Client: How can a nanobody grip a site where greasy side chains lie among charged, mostly acidic ones? The target is a SnoaL-like domain-containing protein from Actinomycetes.

Target: MDAVMETVAPHAELVSPIVGRMVVRGKPDLRILLAAVYGGLNHVEWTEEIGDGTRRVILGEARIFGVPLNDAMVLDLTADGQIERIRPHLRPWLALTLLFVRLMPMIARHPGVLRRAMRTG

Starting nanobody: EVQLVESGGGLVEAGGSLRLSCVASGLPSFGVNLAWFRQVPGQEREFVSHIRWLSGRTYYADSVKGRFTISRDNAKNAMYLQMNELKPDDTAVYYCAASLGFNPERVIRGNPNFWGQGTQVTVSS

Computed backbone of the complex, before any changes:
Amino acid sequence: MDAVMETVAPHAELVSPIVGRMVVRGKPDLRILLAAVYGGLNHVEWTEEIGDGTRRVILGEARIFGVPLNDAMVLDLTADGQIERIRPHLRPWLALTLLFVRLMPMIARHPGVLRRAMRTG
Amino acid sequence: EVQLVESGGGLVEAGGSLRLSCVASGLPSFGVNLAWFRQVPGQEREFVSHIRWLSGRTYYADSVKGRFTISRDNAKNAMYLQMNELKPDDTAVYYCAASLGFNPERVIRGNPNFWGQGTQVTVSS
């Protein structure tokens, strides 16, 4: 996790693939969220990186409770090449729903993450 | 923690071939650039080649283009440098290096985040 977070800009944000108005902002909240997501997934494999500029699409696959899950994750990068915005695009709906359910313990232990993510400007 | 371990160095006659290996641990699955550098005593480290870990895109210094091939094996977390048509000028300590992030300019400019211990390559004439 620490090496992963080194690629993330201090003010990076993740746009929820589930709730359209929910955006997780900042390294502390992102660390909590990403640890919970990776903890809920099995056989995670990132297979392709598309793009050369400040926008990349990373293709990946995993399993959640044995159900295949796929991501076309859009990354926006700073000029220095750090991640400043993460927009996951997950399918199929059952796997995404299972992932949402799997994240409930994290939300229960860290309600501030959800509260801050629901705040809009 | 990130660890980079080189192997495969040795003595070879000019025109010969050698393959270097770098086994990496502690690196994320994307946002990683791996590279080879080399250093002759008394000189600065020289960029040799780099690979974007996930995409597999490669870049080579002009002095090695067409002779060296960088590659990776995701299953073994390993990067390789196949060195063909070796010249005495290729004699150096070769280092594996890694840069985190998506901007390869840091690694190309000699400012990667992590370095290996180095492996000696000697090309006799």

Consultant: It must cover the hydrocarbon without stranding charges away from water. All structures and outcomes here are computed, with no experiment behind them. Positions run sequentially along each chain, without antibody numbering.

Initially, the binder's F30 in CDR1, L54 in CDR2 and F102 in CDR3 lie against the target's strands. Binder P28 and L100 meet a helix, while binder R52 and R57 form salt bridges with target D52.

Client: What happens with S55G and F102W?

Consultant: Predicted affinity decreases. Originally, binder S55 touches target E49, while binder F102 nestles among target E49, R56, L75, L77, G81 and I83. The variant has no reliable pose. Tryptophan may be too bulky, but glycine's added flexibility could also matter.

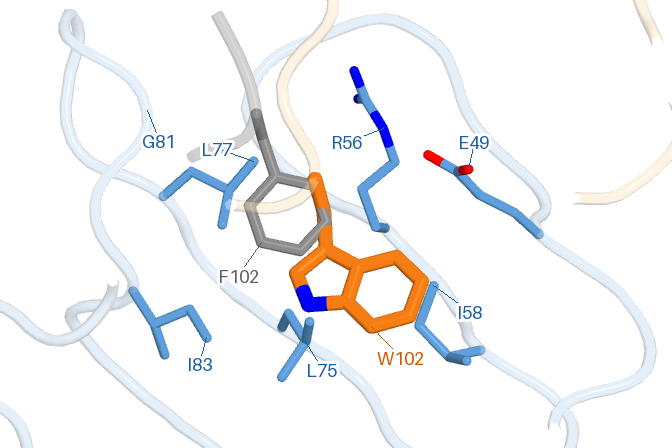
Binder F102W near target R56, L75, L77 and I83, with the old side chain gray, the new one orange and target residues blue. These views use one predicted model apiece and draw its polar contacts as dashes; only those that persist from model to model count as bonds in the text.

Client: And L54S?

Consultant: It is predicted to weaken binding. The leucine lies across target W46, E48, E49 and I58, and with serine the placement becomes uncertain. A small hydroxyl side chain probably cannot cover that much surface.

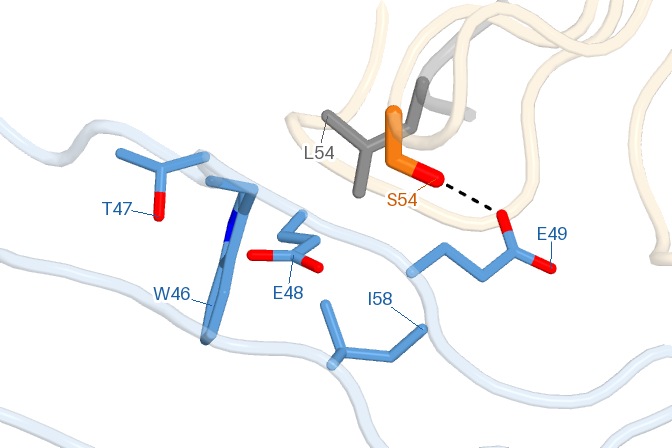
Binder L54S beside target W46, E48, E49 and I58.

Client: What about R57H in CDR2?

Consultant: Predicted affinity is about unchanged, so the start remains the running best. Histidine loses the salt bridge to target D52, and binder F102 loses its backbone hydrogen bond to target R56. Neither seems essential here.

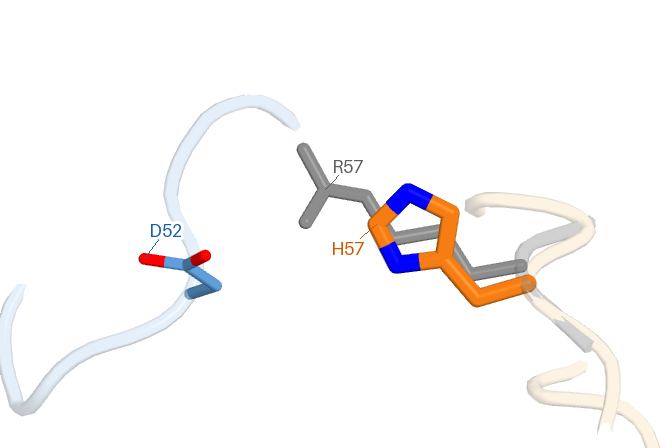
Binder R57H near target D52.

Client: How does L100K in CDR3 fare?

Consultant: It is expected to hurt. Leucine rests against target E6, and although lysine could in principle pair with that acid, no dependable pose emerges. Nonpolar contact may matter more here than opposite charge.

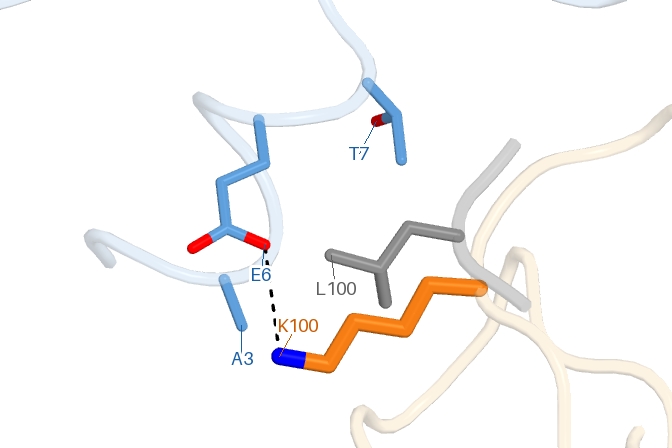
Binder L100K beside target A3, E6 and T7.

Client: What does F102L do?

Consultant: The calculation disfavors it and cannot place the binder with confidence. Leucine stays hydrophobic, but presumably lacks the ring's breadth to span target L75, L77 and I83.

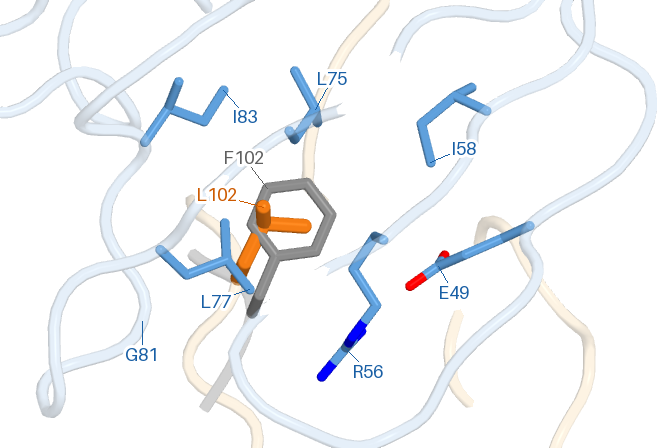
Binder F102L, overlaid on the earlier pose, near target L75, L77 and I83.

Client: And L54N?

Consultant: Predicted affinity decreases, and the binding geometry is unresolved. Asparagine is near leucine in size, so together with serine it suggests that polarity is unwelcome against target W46 and I58.

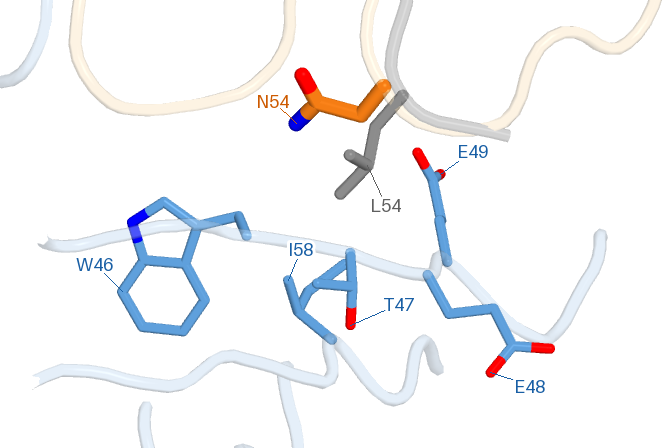
Binder L54N, overlaid on the earlier pose, near target W46 and I58.

Client: Suppose S55D comes with F102Y?

Consultant: The pair is predicted to weaken binding greatly, leaving no trustworthy pose. Aspartate could repel target E49, which the serine touched, and tyrosine brings a hydroxyl to a largely greasy pocket. Their shares cannot be separated.

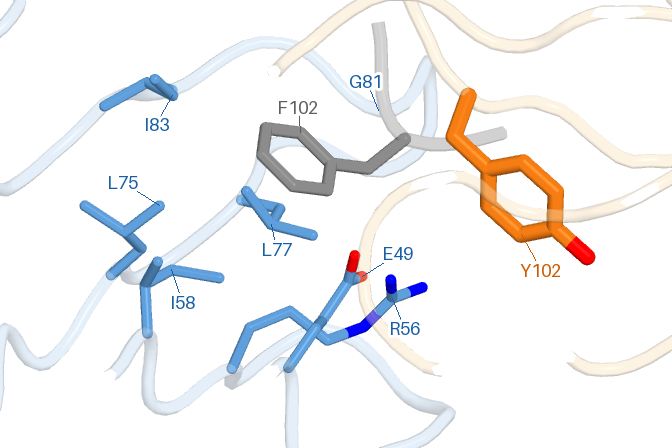
Binder F102Y, overlaid on the earlier pose, near target E49, L75 and I83.

Client: What about R57K, L100R and F102I?

Consultant: Predicted affinity decreases sharply, and no settled complex appears. Lysine retains the charge that faced target D52, but arginine replaces the leucine against target E6, and isoleucine removes the pocket's ring. Those two echo earlier losses, though neither is isolated.

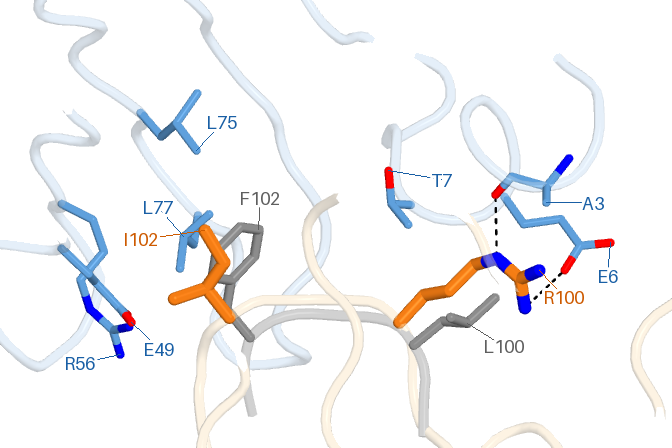
Binder F102I and L100R near target E6, R56, L75 and L77.

Client: How about R52S with F102E?

Consultant: They are strongly disfavored by the calculation, with no credible pose. Serine cannot keep the salt bridge to target D52, and burying glutamate among the target's leucines would likely be costly. Either could contribute.

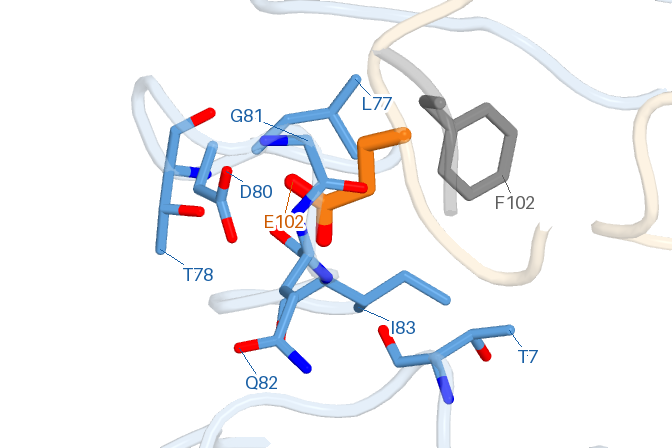
Binder F102E, overlaid on the earlier pose, near target L77, D80 and I83.

Client: And R57K, L100F and P104D?

Consultant: Predicted affinity increases, making this the running best. Lysine keeps the bridge to target D52, and phenylalanine touches target A3 as well as E6. Binder position 104, in CDR3, makes no lasting contact before or after. The broader helix contact may help, but the credit belongs to the set.

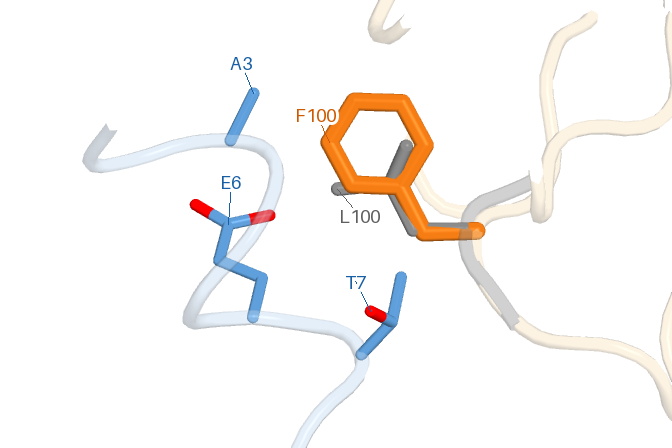
Binder L100F beside target A3, E6 and T7.

Client: What does N103P do on that background?

Consultant: It is predicted to strengthen binding and is carried forward. The asparagine leaned on target D80, whereas proline only grazes target R56, D80 and G81. Binder W53 now meets target W46, and binder S55 gains packing and a backbone hydrogen bond with target E49. Binder S29 and F102 lose packing on target W46 and G81, respectively. Proline may stiffen CDR3 in a useful shape.

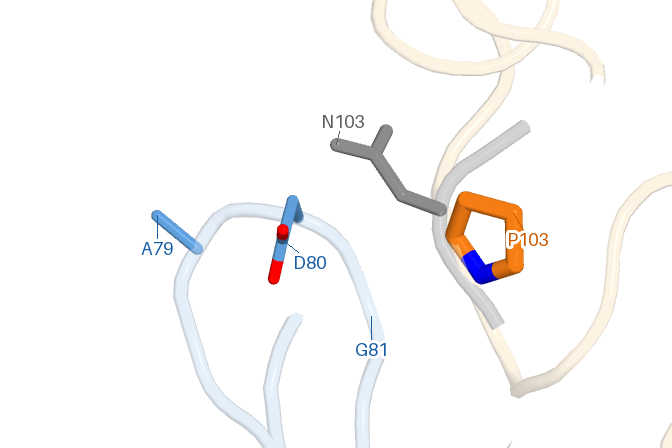
Binder N103P beside target A79, D80 and G81.

Client: And N33Q in CDR1?

Consultant: This mutation is expected to help, and it joins the running best. Neither amide holds a steady target contact, but binder F30 picks up target I58 and L75. The effect may be indirect, through how CDR1 sits.

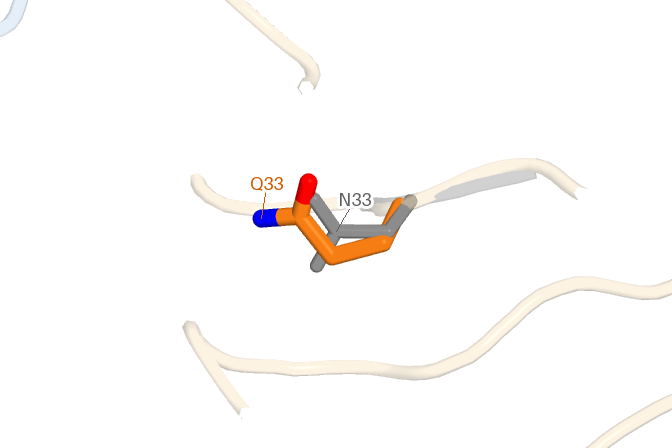
Binder N33Q, with no target residue close enough to draw.

Client: What about L54I with F100L?

Consultant: The calculation favors the pair, and both are kept. Isoleucine holds target W46, E48 and E49 while exchanging T47 for the more hydrophobic I58. The restored leucine touches target E6, as phenylalanine did. Binder P28 gains target T7, and binder W53 leaves target W46. Isoleucine may fit better, but its effect is not isolated.

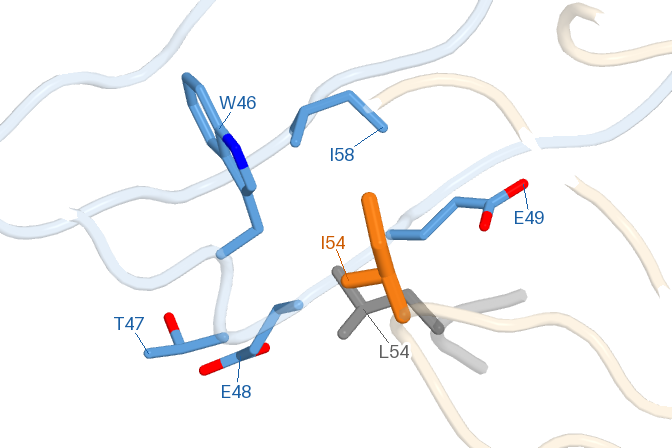
Binder L54I beside target W46, T47, E48, E49 and I58.

Client: How do R52P, I54V and S55Y fare?

Consultant: They are expected to hurt badly. Binder R52 had bridged target E49 and D52 and hydrogen-bonded to the backbone of target G51; proline merely touches E49. Valine trades target I58 for T47, while tyrosine gains packing on target E48 and a backbone hydrogen bond to E49. Binder P28 loses target V4 and T7, and binder F30 loses I58. Those losses plausibly outweigh the gains.

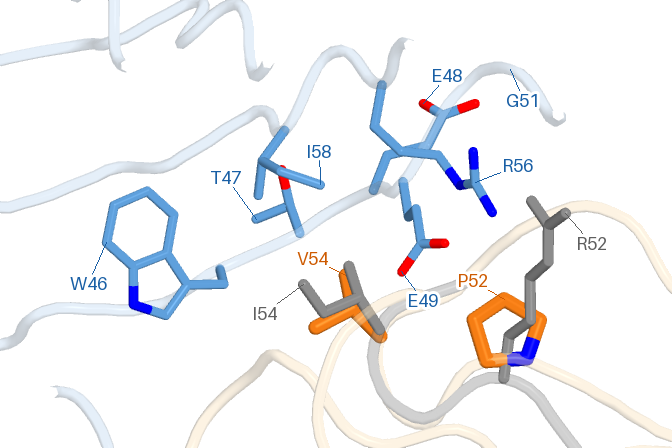
Binder I54V and R52P near target W46, E49, G51 and I58.

Client: And S29L, G101T and F102Y?

Consultant: Predicted affinity decreases steeply, and the pose is indeterminate. Binder S29 had only brushed target V4 and W46, and binder G101 target T7 and G81. Larger residues may crowd these margins, on top of any cost from tyrosine in the pocket.

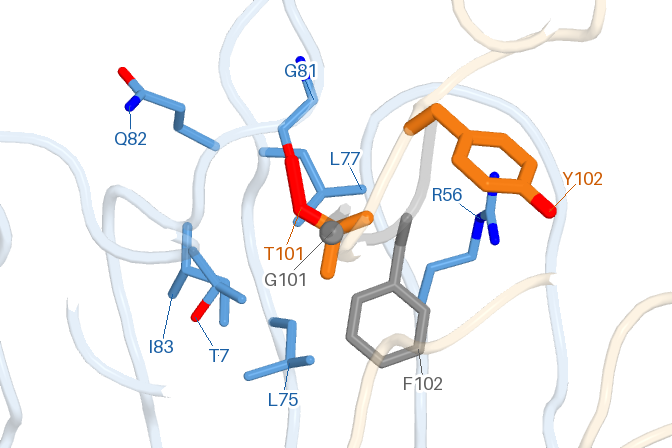
Binder F102Y and G101T near target T7, R56, L75 and G81.

Client: What does F102Y do alone?

Consultant: It is predicted to weaken binding. Tyrosine preserves the ring's contacts and the backbone hydrogen bonds to target R56 and G81. Binder D104 gains a salt bridge to target R56, while binder F30 loses target I58. The contacts do not clearly explain the decrease; partly burying the hydroxyl may carry a cost.

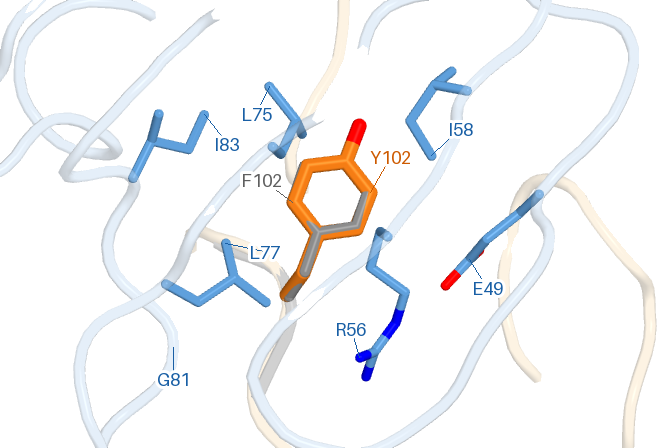
Binder F102Y among target R56, I58, L75, L77 and I83.

Client: What about F30I with G101L?

Consultant: The calculation heavily disfavors them, and the binder shifts. Binder F30 had covered target W46, I58, M73, L75 and I83; isoleucine instead meets target V4 and Y38. Leucine, replacing a glycine that hardly made contact, presses on target V4 and I83. Binder S29 gains target V44 and a backbone hydrogen bond to W46, and binder K57 bridges target D52, but binder P28 leaves the helix. Losing the ring, crowding at 101, or both could drive the move.

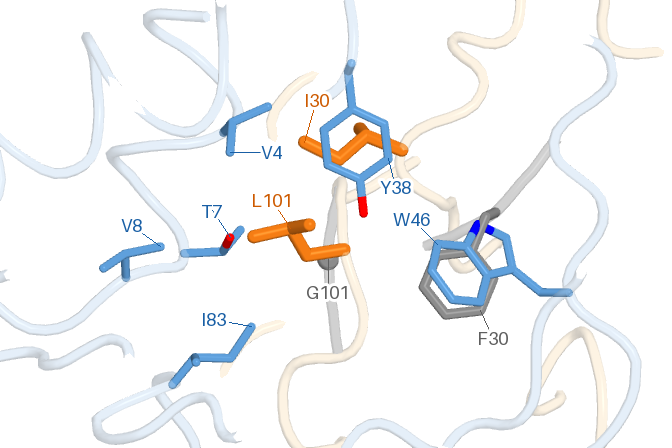
Binder F30I and G101L near target V4, Y38, W46 and I83, with the old binder overlaid on the new pose.

Client: Which design comes out best overall?

Consultant: The one carrying N33Q, L54I, R57K, N103P and P104D. Its modelled interface is confident, and its predicted binding is far better than the start's.

Final nanobody: EVQLVESGGGLVEAGGSLRLSCVASGLPSFGVQLAWFRQVPGQEREFVSHIRWISGKTYYADSVKGRFTISRDNAKNAMYLQMNELKPDDTAVYYCAASLGFPDERVIRGNPNFWGQGTQVTVSS

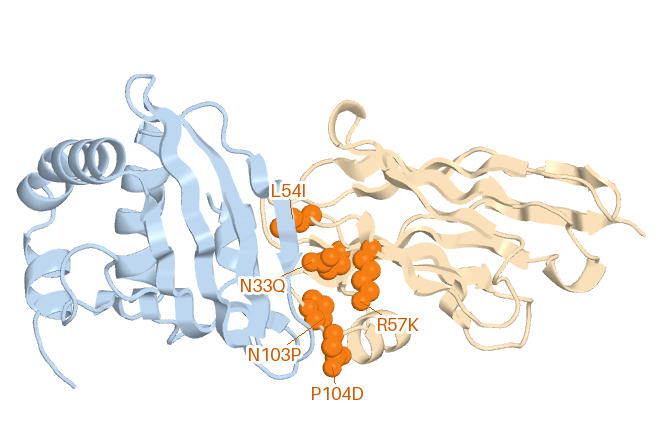
The final complex, with the target pale blue, the binder pale orange and side chains that differ from the start as orange spheres.

Client: So what does this target want from a binder?

Consultant: The predictions favor phenylalanines at binder positions 30 and 102, covering the target's hydrophobic strand surface around I58, L75 and I83. The evidence is firmest at 102, where every design with a replacement is disfavored. They also favor isoleucine or leucine at 54 against target W46, and a nonpolar residue at 100 against target E6.

Around that core, the preferred binder has P28 on the helix, R52 pairing with target E49 and D52, P103 beside target G81, and Q33 behind the interface. The salt bridge from binder 57 looks dispensable. The calculations argue against polar residues at 54, positive charge at 100 and even an added hydroxyl at 102. They also caution against enlarging binder G101, though that change appears only alongside others.